Engineer: A tryptophan sits on a loop near the start of our target, a bacterial gamma-butyrobetaine hydroxylase-like N-terminal domain-containing protein. We begin with a 70-residue minibinder.

The target sequence: MQQVYWPTELRLSADKRTLAVAFDDGARYSLDAEYLRVMSPSAEVKGHAPDQKKTVAGKKSVMILAVDPVGNYAVRLQFDDMHDTGLYTWDLLRDLGARRDRHWGEYLEELAAKGLSR

The starting binder: SRERRRAIVEEIADAVLKALEESSDDADLTFVFAFQKEFRKIKKRYPEVSPEDADEYFALVKEEVKRRLQ

Modelled complex:
Amino acid sequence: MQQVYWPTELRLSADKRTLAVAFDDGARYSLDAEYLRVMSPSAEVKGHAPDQKKTVAGKKSVMILAVDPVGNYAVRLQFDDMHDTGLYTWDLLRDLGARRDRHWGEYLEELAAKGLSR
Amino acid sequence: SRERRRAIVEEIADAVLKALEESSDDADLTFVFAFQKEFRKIKKRYPEVSPEDADEYFALVKEEVKRRLQ
């Protein structure tokens, strides 16, 4: 619930496909744009209840156009597919970095179960 | 406690301006990270300042930094 890890750096790569995130405990993560896009916390993706969650597919080539702070607790990512409604809190970015293999594996299983592809 | 609030706003603004002058990174992100680092120190120093005060101090620090950069 309370914020434990505090980011010290967010850097968008020159090709706009990777967001580098560093935290105050020394952890560093490289988060690709496809991953961030399909894991977007936006209500349009997550819905208002667990059974309303949408599986986002077809985002292999997406780029991040902007990284905009929202208050002192999150960033909004603007993607080149016009998705800009996801607020990524510091806790979410940490979880997405630290548990990437788990989240990505679950996403790929979800795609397969629904007959979708990247 | 207005005097203390003002002193805290100026102290955080000092740290933020120093970070902005020393960084070549995105200014908006640098502002946020410098604010958070300094506000954590402020919370430890002043028991009456709580995490719920962050938004108010953030807005006050933004205005103070803007004023100094005029």

How does the binder meet that site?

Analyst: Its second helix lies across the target's tryptophan, W6, along with P7 to L10, P69 and W90. Its third helix meets the target's G71–N72 loop. Every structure and binding outcome here is computed by a model, not measured.

Engineer: The binder's Q36, in helix 2, rests against the target's W6, N72 and W90 and hydrogen-bonds to the N72 backbone. Would Q36L change predicted binding?

Analyst: Yes, it strengthens it, and this becomes the current lead. L36 touches the target's W6, P7 and W90, while the binder's R40 reaches the target's D24. A nonpolar side chain among those rings probably outweighs the lost hydrogen bond.

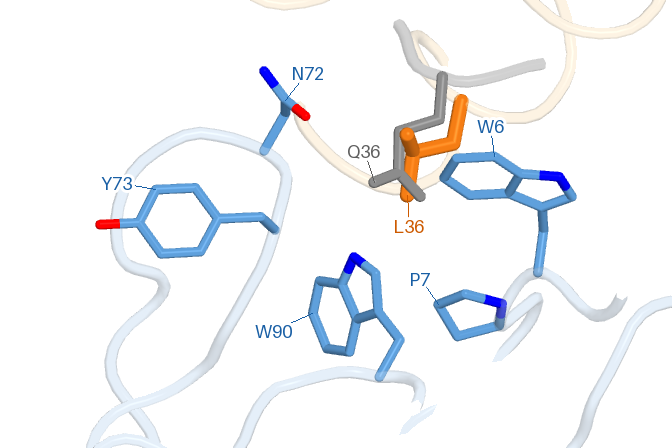
Q36L beside the target's W6, P7, N72 and W90, with the old side chain gray, the new one orange and target residues blue. In every panel, a dashed line is a polar contact in that particular model; the description keeps to bonds found in a majority of the models.

Engineer: The binder's K43, further along helix 2, grazes the target's W6. Does K43L give a firmer predicted grip than the current lead?

Analyst: No, far less firm, so K43 stays. No reliable binding pose emerges, and so faint a contact doesn't explain the drop.

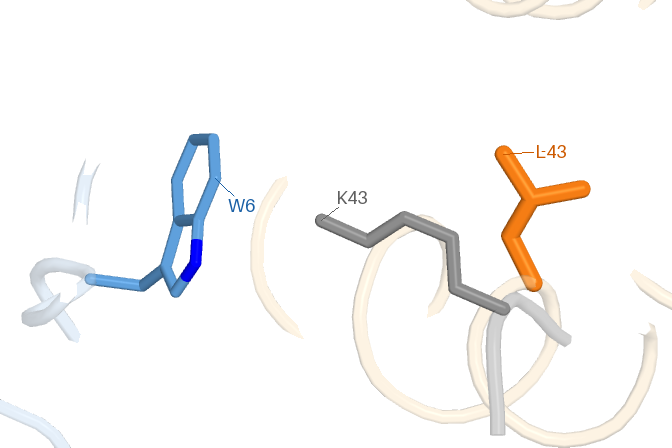
K43L near the target's W6, overlaid on the earlier design's pose.

Engineer: The binder's L36 sits against the target's W6, P7 and W90. Would you expect L36M to loosen the hold?

Analyst: Yes, the predicted hold loosens sharply, and the binder's placement becomes uncertain. Methionine is also nonpolar, so leucine's compact, branched shape may be what matters.

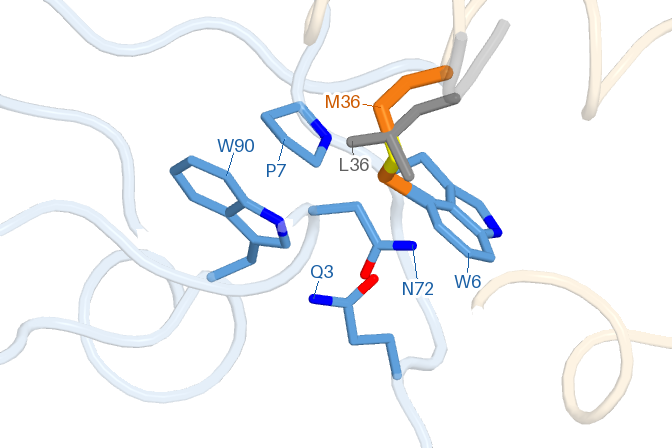
L36M amid the target's W6, P7, N72 and W90.

Engineer: The binder's F33, in helix 2, covers the target's P7, T8, E9, L10 and W90. Is F33S a stronger predicted binder?

Analyst: No, much weaker, with no dependable pose. Small, polar serine presumably leaves that patch uncovered.

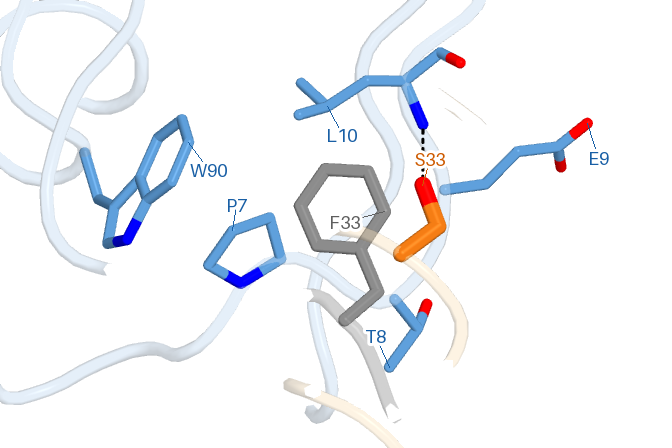
F33S by the target's P7 to L10 and W90.

Engineer: In helix 3, the binder's D55 hydrogen-bonds to the target's N72. Does D55E leave predicted binding intact?

Analyst: No, it impairs it severely, and the model cannot place the binder with confidence. The charge is unchanged, so the extra carbon may spoil the hydrogen bond's geometry.

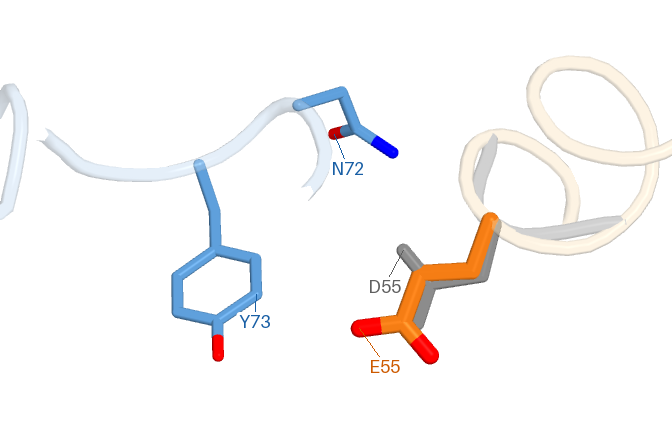
D55E near the target's N72 and Y73, overlaid on the earlier design's pose.

Engineer: The binder's loop residue D25 only brushes the target's R11 in the current lead. Would D25S make predicted binding worse or better?

Analyst: Neither, really, and D25 stays. Serine makes no consistent contact with the target, suggesting that this charge pairing contributes little here.

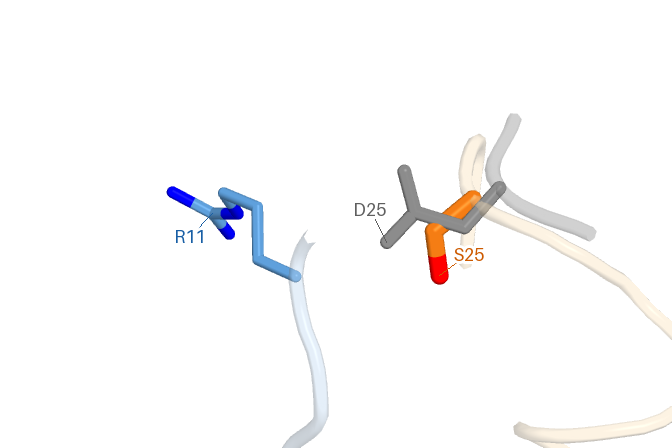
D25S near the target's R11.

Engineer: The binder's F58, in helix 3, lies against the target's G71 and N72. Would F58I bind any differently?

Analyst: Yes, far more weakly by prediction, with no trustworthy pose. Glycine leaves the loop's backbone exposed, and a flat ring probably covers it better than isoleucine can.

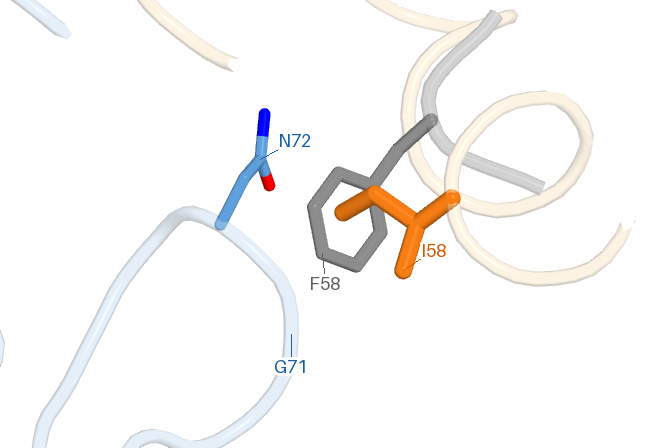
F58I beside the target's G71 and N72.

Engineer: Back to the binder's F33, over the target's P7 to L10 and W90. Does F33L leave the target more firmly bound?

Analyst: Yes, more firmly in the model, making it the current lead. L33 touches only the target's P7, T8 and E9, but the binder's F39 and K43 now settle against the target's W6. Leucine may supply the nonpolar cover serine lacks while letting the helix sit better.

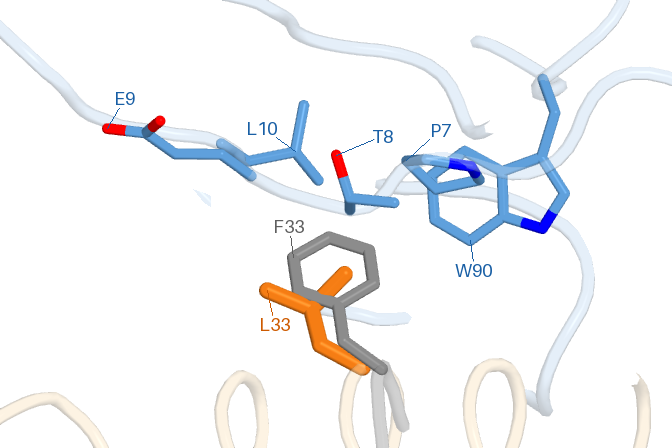
F33L by the target's P7 to L10 and W90.

Engineer: Would you expect F39K to loosen the hold, given that the binder's F39, in helix 2, now rests on the target's W6?

Analyst: Yes, the predicted hold loosens, so F39 stays. Lysine scarcely reaches W6, and the binder's K43 loses its packing there too. A charged, flexible chain is probably a poor substitute for a ring against tryptophan.

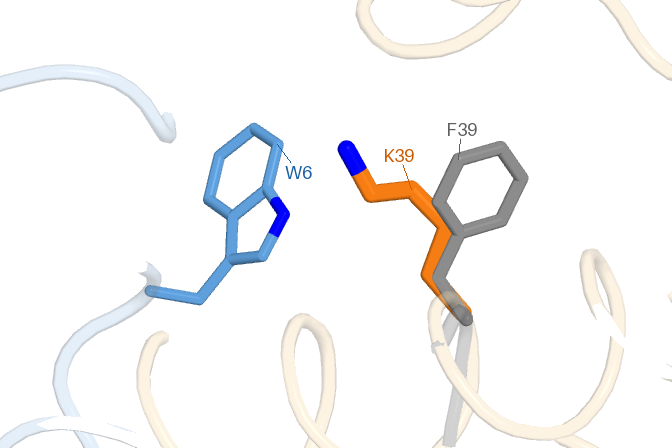
F39K near the target's W6.

Engineer: The binder's A54, in helix 3, just skims the target's N72. Is A54N stronger than the current lead?

Analyst: No, it is predicted to be weaker. N54 hydrogen-bonds to the target's N72, but the binder's D55 loses its own bond there, and its F39 and K43 come off the target's W6. The new bond seems to cost more than it brings.

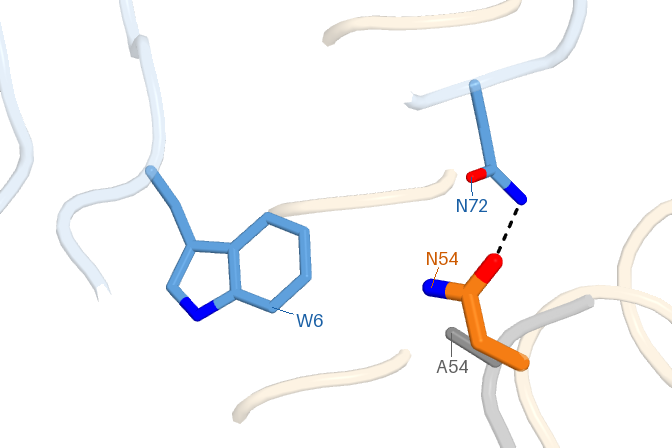
A54N near the target's W6 and N72.

Engineer: The binder's L36 still contacts the target's W6, P7 and W90. Does L36F leave predicted binding intact?

Analyst: No, it impairs it greatly. F36 keeps the target's W6 and P7 but trades W90 for N72. The binder's R40 and K43 form polar links to the target's D24, and its L33 shifts from the target's T8 to L10. Meanwhile, the binder's F35 and F39 lose the target's N72 and W6, respectively. The larger ring probably displaces the helix.

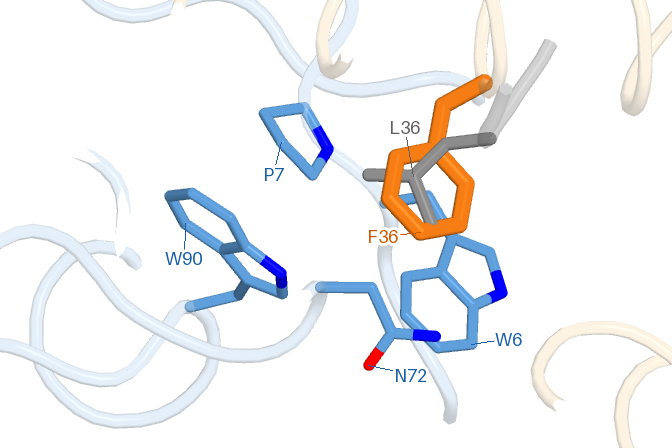
L36F amid the target's W6, P7, N72 and W90.

Engineer: Early in helix 2, the binder's D28 leans on the target's P69. Would D28F make things worse or better?

Analyst: Much worse, by prediction, and no convincing pose appears. Aromatic rings often suit proline, but this spot may need something slimmer or acidic.

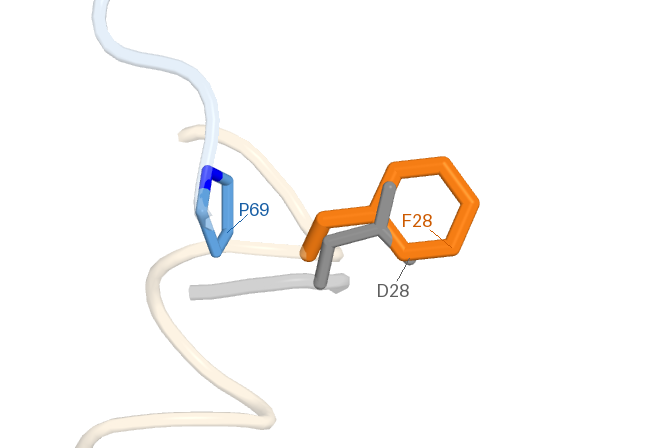
D28F beside the target's P69.

Engineer: Would D28E, at that same contact with the target's P69, change predicted binding?

Analyst: No, essentially not, so D28 stays. Glutamate also rests on P69, which suggests either acidic side chain fits.

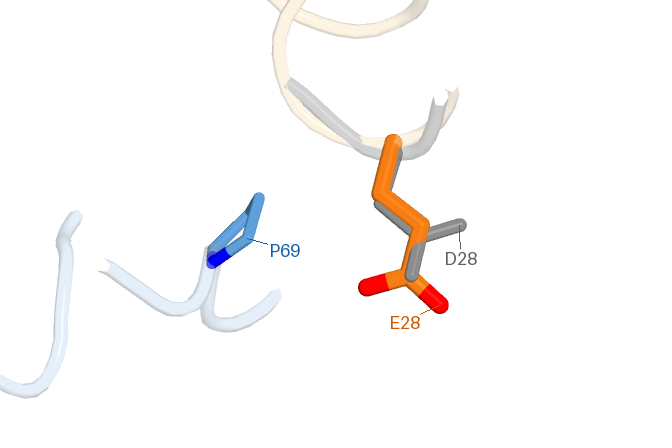
D28E beside the target's P69.

Engineer: The binder's K43 lies against the target's W6 in the current lead. Does K43L on this background give a firmer predicted grip?

Analyst: Yes, firmer, and it becomes the current lead. L43 keeps the W6 contact, and the binder's R40 gains a hydrogen bond to the target's V4 backbone. Only F33L separates this from the earlier K43L step. Leucine apparently helps once position 43 sits close enough to use the tryptophan's nonpolar surface.

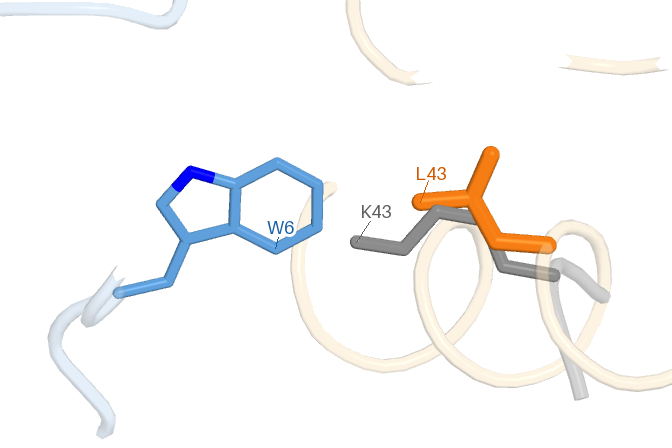
K43L beside the target's W6.

Engineer: Would you expect L36W to loosen the hold, replacing the binder's leucine against the target's W6, P7 and W90?

Analyst: Yes, drastically in the prediction, leaving no credible pose. Tryptophan is probably too bulky. Together with methionine and phenylalanine, it suggests a space that selects for shape as well as greasiness.

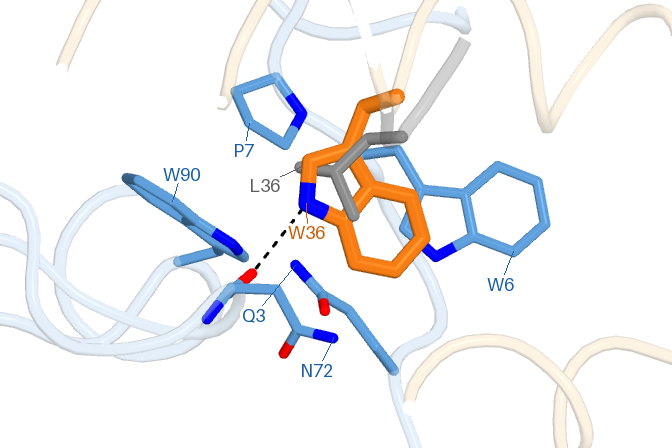
L36W amid the target's W6, P7, N72 and W90.

Engineer: The binder's P51, in helix 3, has no lasting contact with the target. Is P51L a stronger predicted binder?

Analyst: Yes, stronger, and it is carried forward. L51 reaches the target's V4 and W6, probably extending the nonpolar cover around the tryptophan.

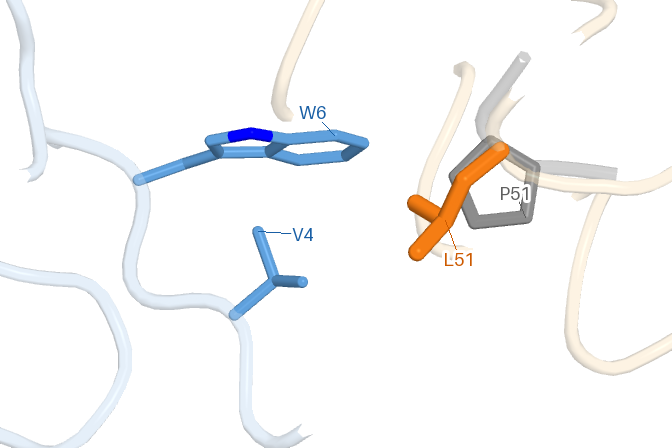
P51L beside the target's V4 and W6.

Engineer: Which design is best overall?

Analyst: That last one, combining Q36L, F33L, K43L and P51L. It is predicted to bind far better than the start, with a confidently modelled interface.

Its sequence: SRERRRAIVEEIADAVLKALEESSDDADLTFVLAFLKEFRKILKRYPEVSLEDADEYFALVKEEVKRRLQ

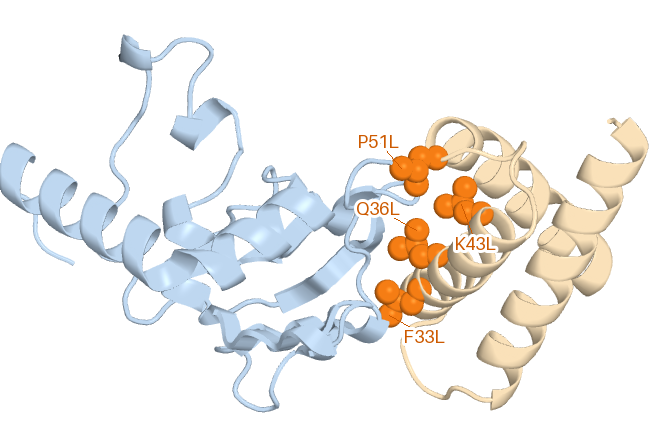
The final complex, with the target pale blue, the binder pale orange and side chains that differ from the start as orange spheres.

Engineer: So what does this target want from a binder?

Analyst: The predictions favor nonpolar cover around the target's W6, supplied by the binder's L36, F39, L43 and L51, with its R40 alongside linking to the target's V4 backbone and D24. Binder position 36 does best with leucine, as does position 33 over the target's P7 to E9, and leucine at 43 helps only with L33 in place. At the target's G71–N72 loop, they favor the binder's aromatic F58 and short, acidic D55. Binder position 28 accepts either acid, and 25 tolerates serine.

They disfavor methionine or aromatics at binder position 36, serine at 33, lysine at 39, phenylalanine at 28, glutamate at 55 and isoleucine at 58. They also argue against adding a hydrogen bond, as with asparagine at 54, when it costs existing contacts with the target's W6 and N72.